Q: The target is an OmpR/PhoB-type domain-containing protein from Nitrobacteraceae: MTELSKQELVVKVAALTATIEDMRRSMVLAASLPAGWRLTPKERDLFLALISNETVTKPMAMVILYGANQDGRETHSVDVFISRIRRKTEDHSVTIETINRTGYRLVDRLVWAKTLKLDTCVAH

The starting antibody Fv, numbered sequentially along each chain, is: VH: EVKLQESGGGLVQPGGSLKLSCATSGFDLLYHHMYWVRQTPEKRLEWVAYIKPDSSTKYYPDTVKGRFTISRDNAKNTLYLQMSRLKSEDTAMYYCARSASYRIAAYWGQGTTVTVSS VL: DIVLTQSPSSLSASLGDTITITCHASQNINDDLSWYQQKPGNIPKLLIYKASNLKTGVPSRFSGSGSGTGFTLTISSLQPEDIATYYCQQYSGYTATFGGGTKLEIK

A model of the two together, with the target as the first chain:
């Protein structure tokens, strides 16, 4: 069985959606992000997910960016948003690693969470 | 404007100690990895210390490990390098540097000279 | 430790020339390599990071390439202000090392 059943997929989508709603509430607290980064709302959402989770998988990122309705968008869209964040934070100590075939992670995630006063949003 | 200013260099005898300071402004030190890099009289560049924003991790090359200690006071926007048991080969211009993404040394101070000589 | 070997150690070229400087790493460092320019009497200045990304404000006649163990800095259309010593730096992991430098002179 290499494919998820419809019921398994529904459960997984619901779990991811609930996780993302928790992350979005935490984003109200993200007012501490440096203004000089000039992240767009979607880029900010994705960066906060990188703070909140040890790894942000591409499916998780797609839900963050587009919700449950992705309208045929491919996971390559995630790569574009990550590239934009990397570019805008180029002169800061922000390092986002690509985890091959999985997703992305923020280097020194817990340090960033504490420094930005977001440590109540961090999954351990 | 990012500014880094080192101080505390000078002439010291072999076996002596010095503490270097780096005053920073134009950015919030809290967000940045910091380095000390030295340039020898032969113009070779050598990394000598690295510290994470919260001081949780510090790294040194073997040439200075056990003799040099990097520290930071984020509230005072100041980076430090405590140097002990100095040797003539420690003679160099010492720079503090602020990282950018990927832990590259993107911003450098003007340096302070340390001369170890009898 | 990761050793970076730059070549040549010095180079003399004419205005308008295109030159290349190489940096060889003793082990795979992916693309975690930067190039610095140090003009006489000045502090080092970052030119290129992650092997090929041009730092904002650096002239487009500078370019970098390579990955793994072999890296190249190319300077096209040499200008008088390019007189400097050039260094590569690796930052694979939290340790950093520098190449020995390449002194560029213009005839």
């Amino acid at each position: 069985m290499t494919e998820l059943s419809k019921q398994e997929l529904v459960v997984k989508v619901a779990a991811l959606t609930a996780t993302i709603e928790d992350m979005r509430r935490s984003m109200v607290l993200a007012a501490s992000l440096p203004a000089g980064w000039r992240l767009t709302p979607k880029e900010r959402d994705l960066f906060l997910a990188l703070i909140s989770n040890e790894t942000v998988t591409k499916p998780m990122a797609m839900v963050i960016l587009y919700g449950a309705n992705q309208d045929g968008r491919e996971t390559h869209s995630v790569d574009v948003f990550i590239s934009r964040i990397r570019r805008k934070t180029e002169d800061h100590s922000v390092t986002i690693e690509t985890i091959n075939r999985t997703g992305y992670r923020l280097v020194d995630r817990l340090v960033w969470a504490k420094t930005l006063k977001l440590d109540t949003c961090v999954a351990h | 404007e990012v500014k880094l200013q080192e101080s505390g260099g000078g002439l010291v005898q072999p076996g002596g100690s010095l503490k270097l300071s780096c005053a920073t402004s134009g950015f919030d030190l809290l967000y940045h990895h910091m380095y000390w890099v030295r340039q020898t009289p032969e113009k070779r560049l050598e990394w000598v210390a690295y510290i994470k924003p919260d001081s949780s991790t510090k790294y040194y090359p073997d040439t200075v490990k056990g003799r040099f200690t990097i520290s930071r006071d984020n509230a005072k926007n100041t980076l430090y390098l405590q140097m002990s048991r100095l040797k003539s080969e420690d003679t160099a211009m010492y720079y503090c540097a602020r990282s950018a993404s990927y832990r590259i040394a993107a911003y450098w101070g003007q340096g302070t000279t340390v001369t170890v000589s009898s | 430790d990761i050793v970076l070997t730059q070549s040549p150690s010095s180079l003399s070229a004419s205005l308008g020339d295109t030159i290349t400087i190489t940096c060889h790493a003793s082990q795979n460092i992916n693309d975690d390599l930067s190039w610095y320019q140090q003009k006489p009497g000045n502090i080092p200045k970052l030119l290129i990071y992650k092997a090929s990304n041009l730092k904002t404000g650096v002239p487009s006649r500078f370019s970098g390439s390579g990955s793994g163990t072999g890296f190249t800095l190319t300077i096209s259309s040499l200008q008088p202000e390019d007189i400097a010593t050039y260094y590569c730096q690796q930052y694979s992991g939290y340790t950093a090392t520098f190449g020995g430098g390449t002194k560029l002179e213009i005839k």

A: All structures and outcomes here are computed predictions, with no experimental check.

Q: What happens with VH D54I and VL Y49K together?

A: The pair ranks worse. Asp54 in CDR-H2 originally rests against the target's Val111, while framework Tyr49 hydrogen-bonds to its Glu90. The variant has no reliably predicted placement, so neither mutation can be singled out.

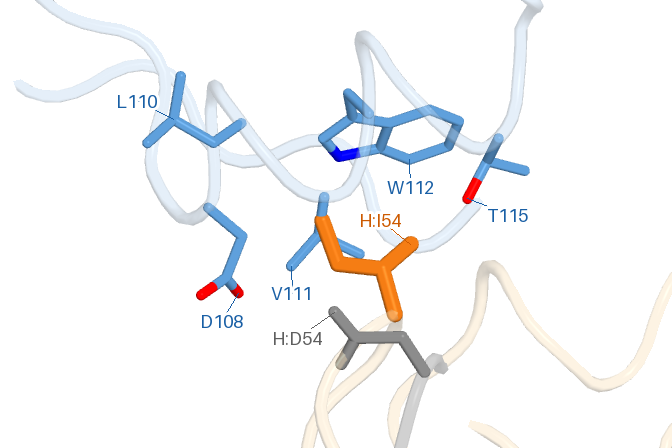
VH D54I is overlaid on the earlier pose near Val111, with the old side chain gray, the new one orange and target residues blue. In every panel, a dashed line is a polar contact in that particular model; some don't hold up in repeat predictions, and the text doesn't count them.

Q: What about VH Y102Q with VL Y94K?

A: This step also ranks worse. Tyr102 in CDR-H3 lies against the target's Thr95 and bonds to it through its own backbone; Tyr94 in CDR-L3 grazes Asp108. Losing either ring might matter, but the new binding arrangement is too uncertain to tell.

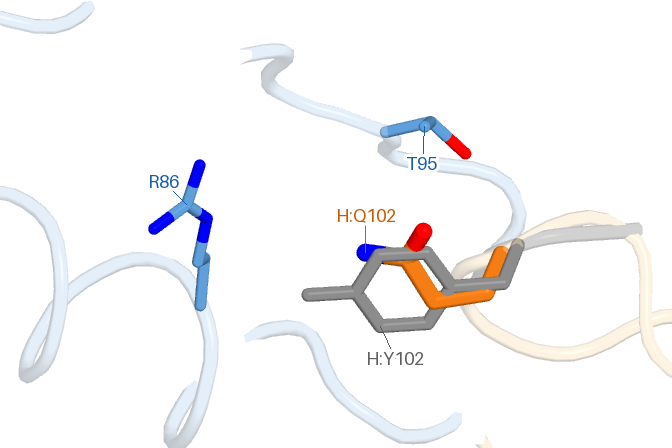
VH Y102Q is shown with target Arg86 and Thr95.

Q: How does VH P53T fare?

A: It ranks far better and becomes the current lead. Proline in CDR-H2 only brushes the target's Val111, whereas threonine sits against helical Thr115 and hydrogen-bonds to it. VH Lys52 also gains contact with Val111, although VH Tyr107 loses its bond to Asp91. A small side chain able to hydrogen-bond probably suits this helix face.

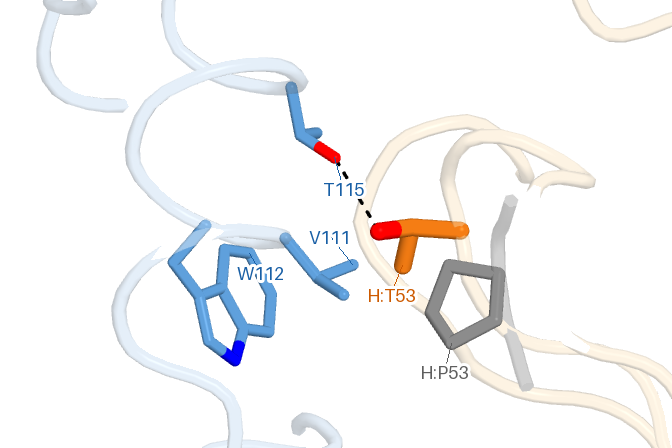
VH P53T is shown with target Val111, Trp112 and Thr115.

Q: And VH S101K?

A: It is predicted to be damaging. The hydroxyl of Ser101 in CDR-H3 bonds to the target's backbone at Thr89, Glu90 and Val94. Lysine forms a salt bridge with Glu90 but gives up those bonds, along with a backbone-to-backbone bond to Glu90. The charge pair apparently cannot replace serine's close fit to this loop.

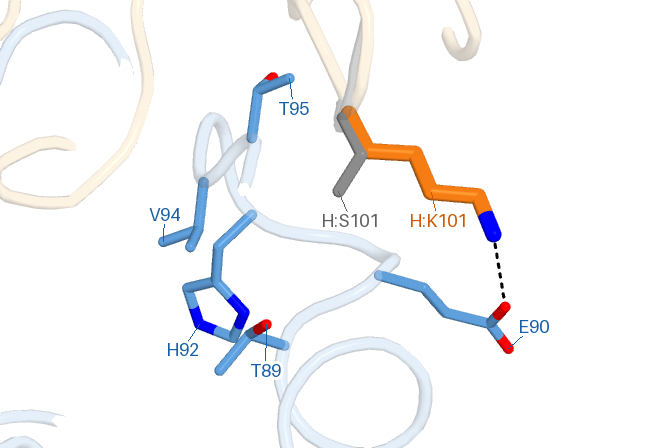
VH S101K is shown with target Thr89, Glu90, His92 and Val94.

Q: What does VH Y31G do?

A: The design ranks worse. Tyr31 in CDR-H1 nestles among the target's Pro34, Trp112, Thr115 and Leu116, a largely hydrophobic patch. Glycine leaves only faint contacts, and the bond from VH Thr53 to Thr115 disappears. The ring seems to fill this patch and may steady neighbouring contacts.

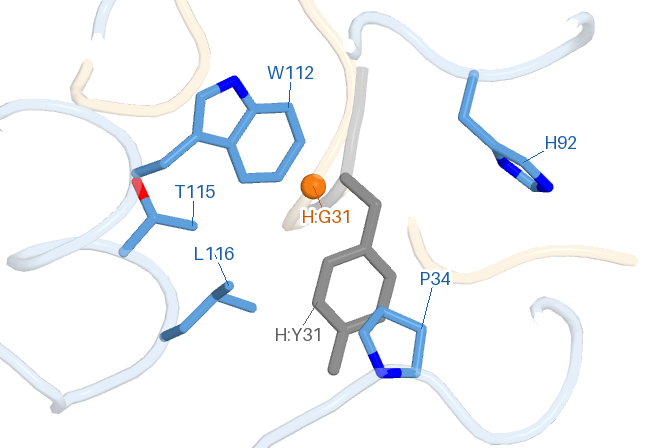
VH Y31G is shown with target Pro34, Trp112, Thr115 and Leu116.

Q: Suppose VH S99D and VH S101F come together?

A: That ranks far worse. In the current lead's CDR-H3, the backbone of Ser99 bonds to the target's Ser93, and Ser101 bonds to the same loop. The variant cannot be placed with confidence. Crowding is plausible, as is repulsion between Asp99 and the acidic loop, but their shares are unknown.

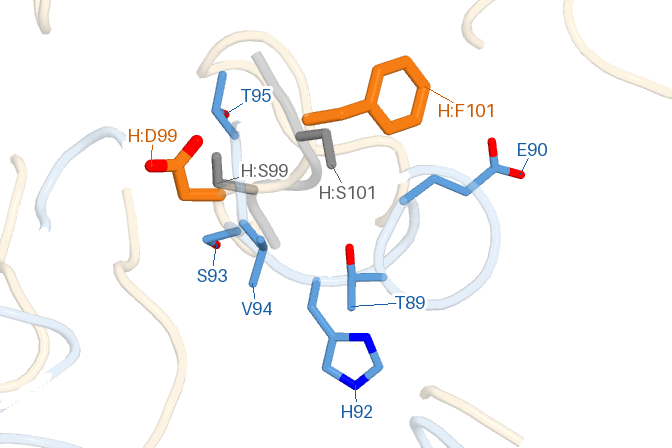
VH S99D and S101F are overlaid on the earlier pose beside target Glu90, His92 and Ser93.

Q: How about VH H32N?

A: This one is predicted to be advantageous and joins Thr53 in the current lead. Histidine in CDR-H1 leans on the target's His92; asparagine only skims Asp91, His92 and Ser93. Meanwhile, VH Tyr31 gains a backbone-to-backbone bond with Ser93, VH Arg98 settles against Asp91, and VH Tyr107 bonds to Asp91 again. The smaller residue may let its neighbours seat better.

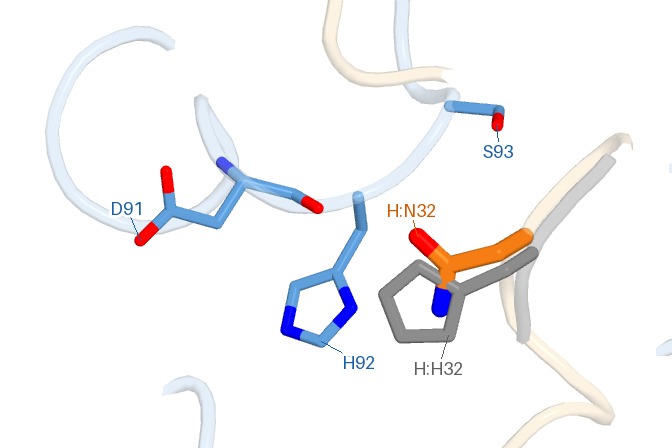
VH H32N is shown with target Asp91, His92 and Ser93.

Q: What comes of VH D54L?

A: It ranks worse. Leucine touches the target's Val111 and Lys114, just as aspartate does. Elsewhere, some loop contacts appear while the VH Tyr31 bond to Ser93 is lost, so the contacts give no clear explanation. A negative charge near Lys114 may help, which would also fit the step containing D54I, though no salt bridge is predicted.

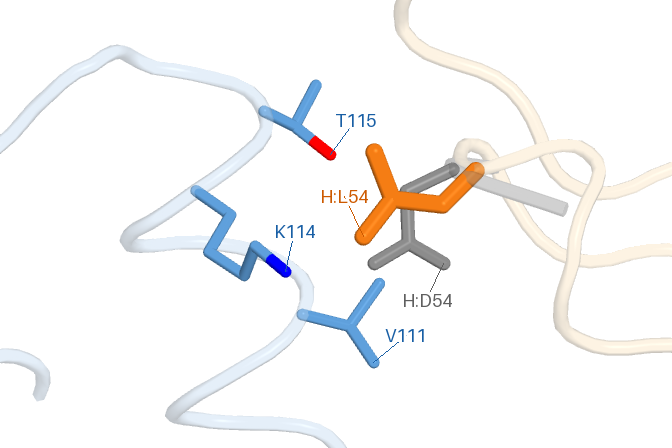
VH D54L is shown with target Val111, Lys114 and Thr115.

Q: And VH L30I?

A: It is predicted to be tolerated, and the current lead stays. Both side chains at this CDR-H1 position lie against the target's Thr115, as suits their similar size and hydrophobicity.

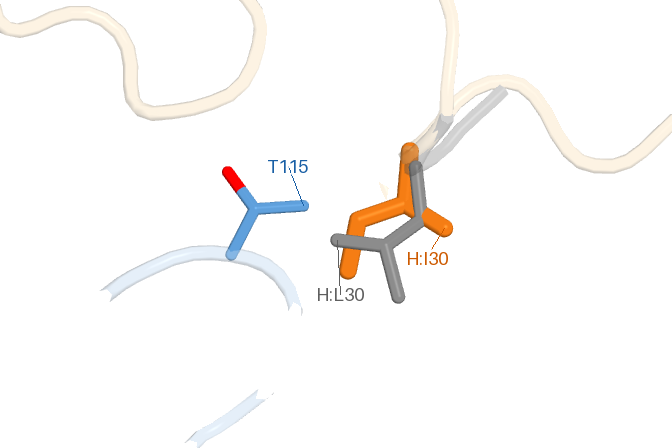
VH L30I is shown with target Thr115.

Q: What is the effect of VH H33V?

A: The prediction is that it is damaging. Valine preserves this CDR-H1 position's contact and backbone bond with the target's Ser93, but cannot reproduce histidine's hydrogen bond to Asp108. The VH Tyr31 bond to Ser93 goes too. A polar side chain reaching Asp108 appears useful.

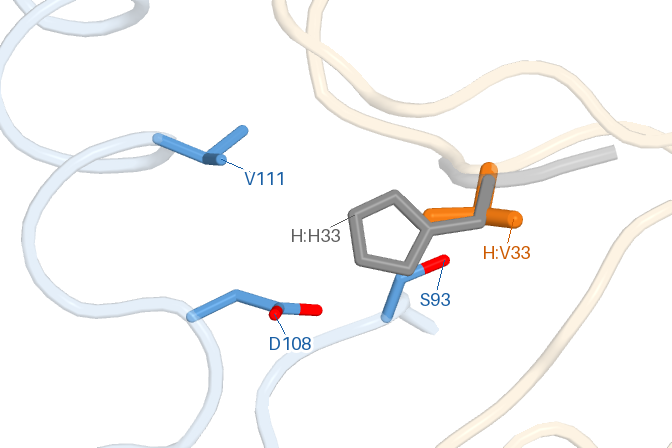
VH H33V is shown with target Ser93, Asp108 and Val111.

Q: Where does VH Y107R land?

A: It ranks about level and is not kept. Tyr107 in CDR-H3 touches and hydrogen-bonds to the target's Asp91. Despite its complementary charge, arginine finds no lasting partner, and VH Arg98 also lets go of Asp91. The contacts do not explain why these losses cost so little.

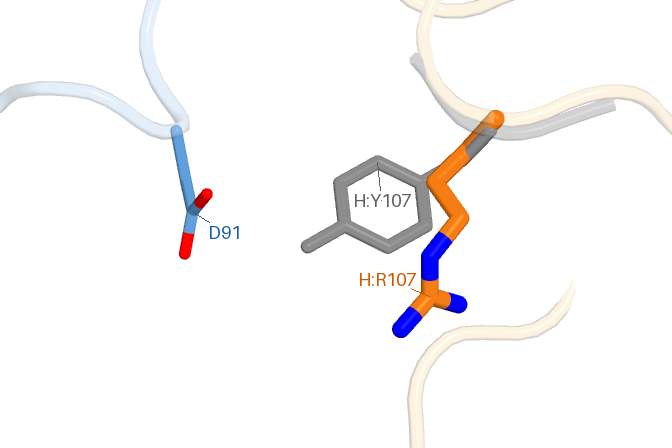
VH Y107R is shown with target Asp91.

Q: What about VH S99R with VH S101F?

A: The combination ranks far worse. The serines' bonds to the target's loop around Ser93 give way to an uncertain placement. Either charge at position 99 thus fares badly alongside Phe101. Bulk at 101 is a suspect, consistent with S101K, but S101F is never tested alone.

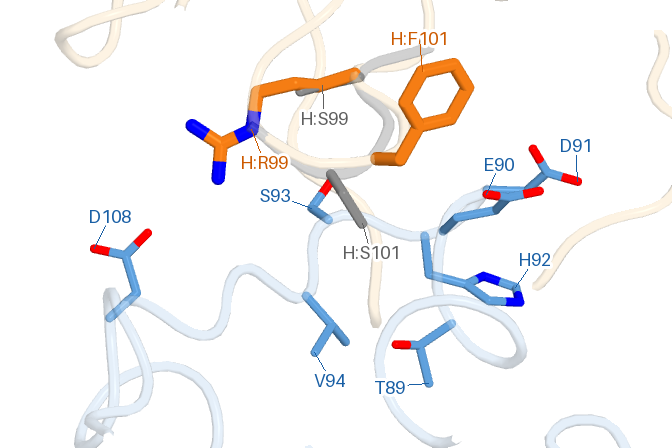
VH S99R and S101F are overlaid on the earlier pose beside target Glu90, Asp91 and Ser93.

Q: How do VH L30V and VL Y49R fare together?

A: They are predicted to be tolerated, leaving the current lead unchanged. The shorter Val30 nearly loses the target's Thr115. Where Tyr49 now only grazes Glu90, arginine lies against it and forms a salt bridge with Asp91. VH Tyr31, Asp54 and Arg98 each lose contact, so gains and losses may cancel.

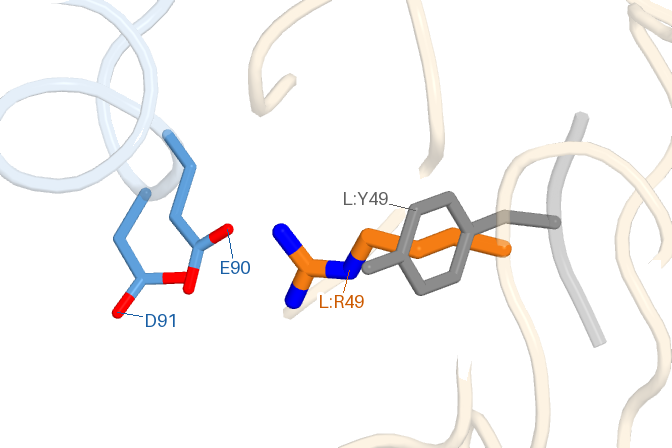
VL Y49R is shown with target Glu90 and Asp91.

Q: And VH A100I with VL D32Y?

A: This step ranks better, and both mutations are kept. Ile100 in CDR-H3 rests against the target's Asp91, as alanine does. In CDR-L1, Asp32 has no persistent contact, while tyrosine just reaches Glu97. VH Ser101 loses its bond to Val94. A larger contact surface or the removal of a negative charge near Glu97 might help, but neither mutation can take the credit alone.

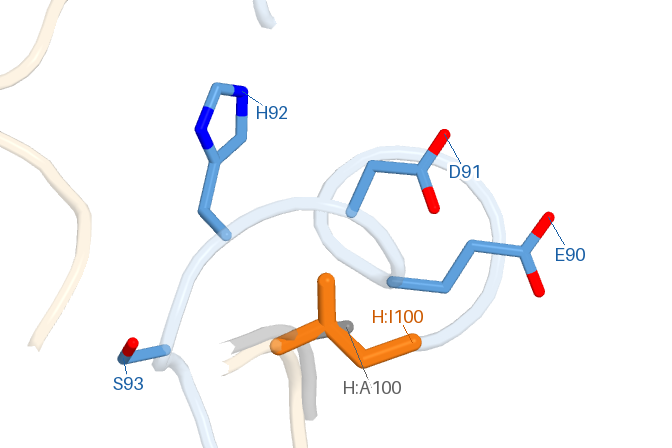
VH A100I is shown with target Glu90, Asp91, His92 and Ser93.

Q: Which design is best overall?

A: The one carrying VH H32N, P53T and A100I with VL D32Y. It ranks far better than the start, and its interface is confidently predicted.

Its sequence is: VH: EVKLQESGGGLVQPGGSLKLSCATSGFDLLYNHMYWVRQTPEKRLEWVAYIKTDSSTKYYPDTVKGRFTISRDNAKNTLYLQMSRLKSEDTAMYYCARSISYRIAAYWGQGTTVTVSS VL: DIVLTQSPSSLSASLGDTITITCHASQNINDYLSWYQQKPGNIPKLLIYKASNLKTGVPSRFSGSGSGTGFTLTISSLQPEDIATYYCQQYSGYTATFGGGTKLEIK

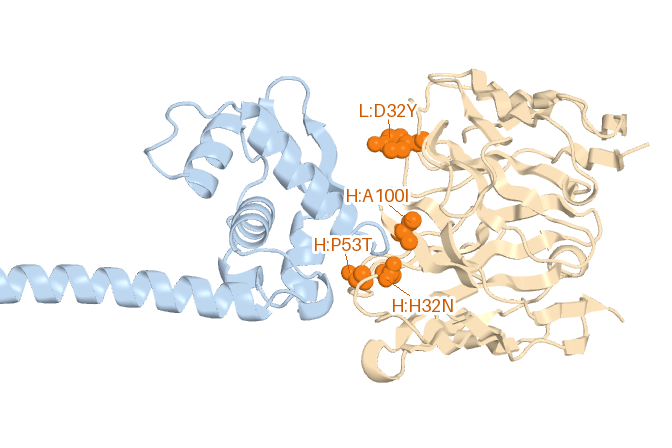
The whole final complex has the target in pale blue, the binder in pale orange and the changed side chains as orange spheres.

Q: What does this target want from a binder?

A: The predictions favor a mainly VH interface across two surfaces. Along the target's Glu90 to Thr95 stretch, they favor close hydrogen bonding, much of it to backbone: a small hydroxyl at VH 101, supported by Arg98, Ser99 and Tyr102, and a compact polar residue at VH 32, where the final asparagine bonds to the backbone of Asp91.

Around the target's helix from Val111 to Leu116, they favor an aromatic ring at VH 31, threonine at VH 53 for Thr115, and aspartate over leucine at VH 54. Nearby Asp108 takes polar partners: VH His33, VH Lys52 and VL Tyr94. VH Ile100 and VL Tyr32 are supported only as a pair, while VH 30 and 107 allow some variation.

The predictions argue against enlarging VH 101, stripping the ring from VH 31, or making VH 33 or 54 hydrophobic. Adding positive charge near the acidic loop brings no predicted gain in these steps, even when a salt bridge forms.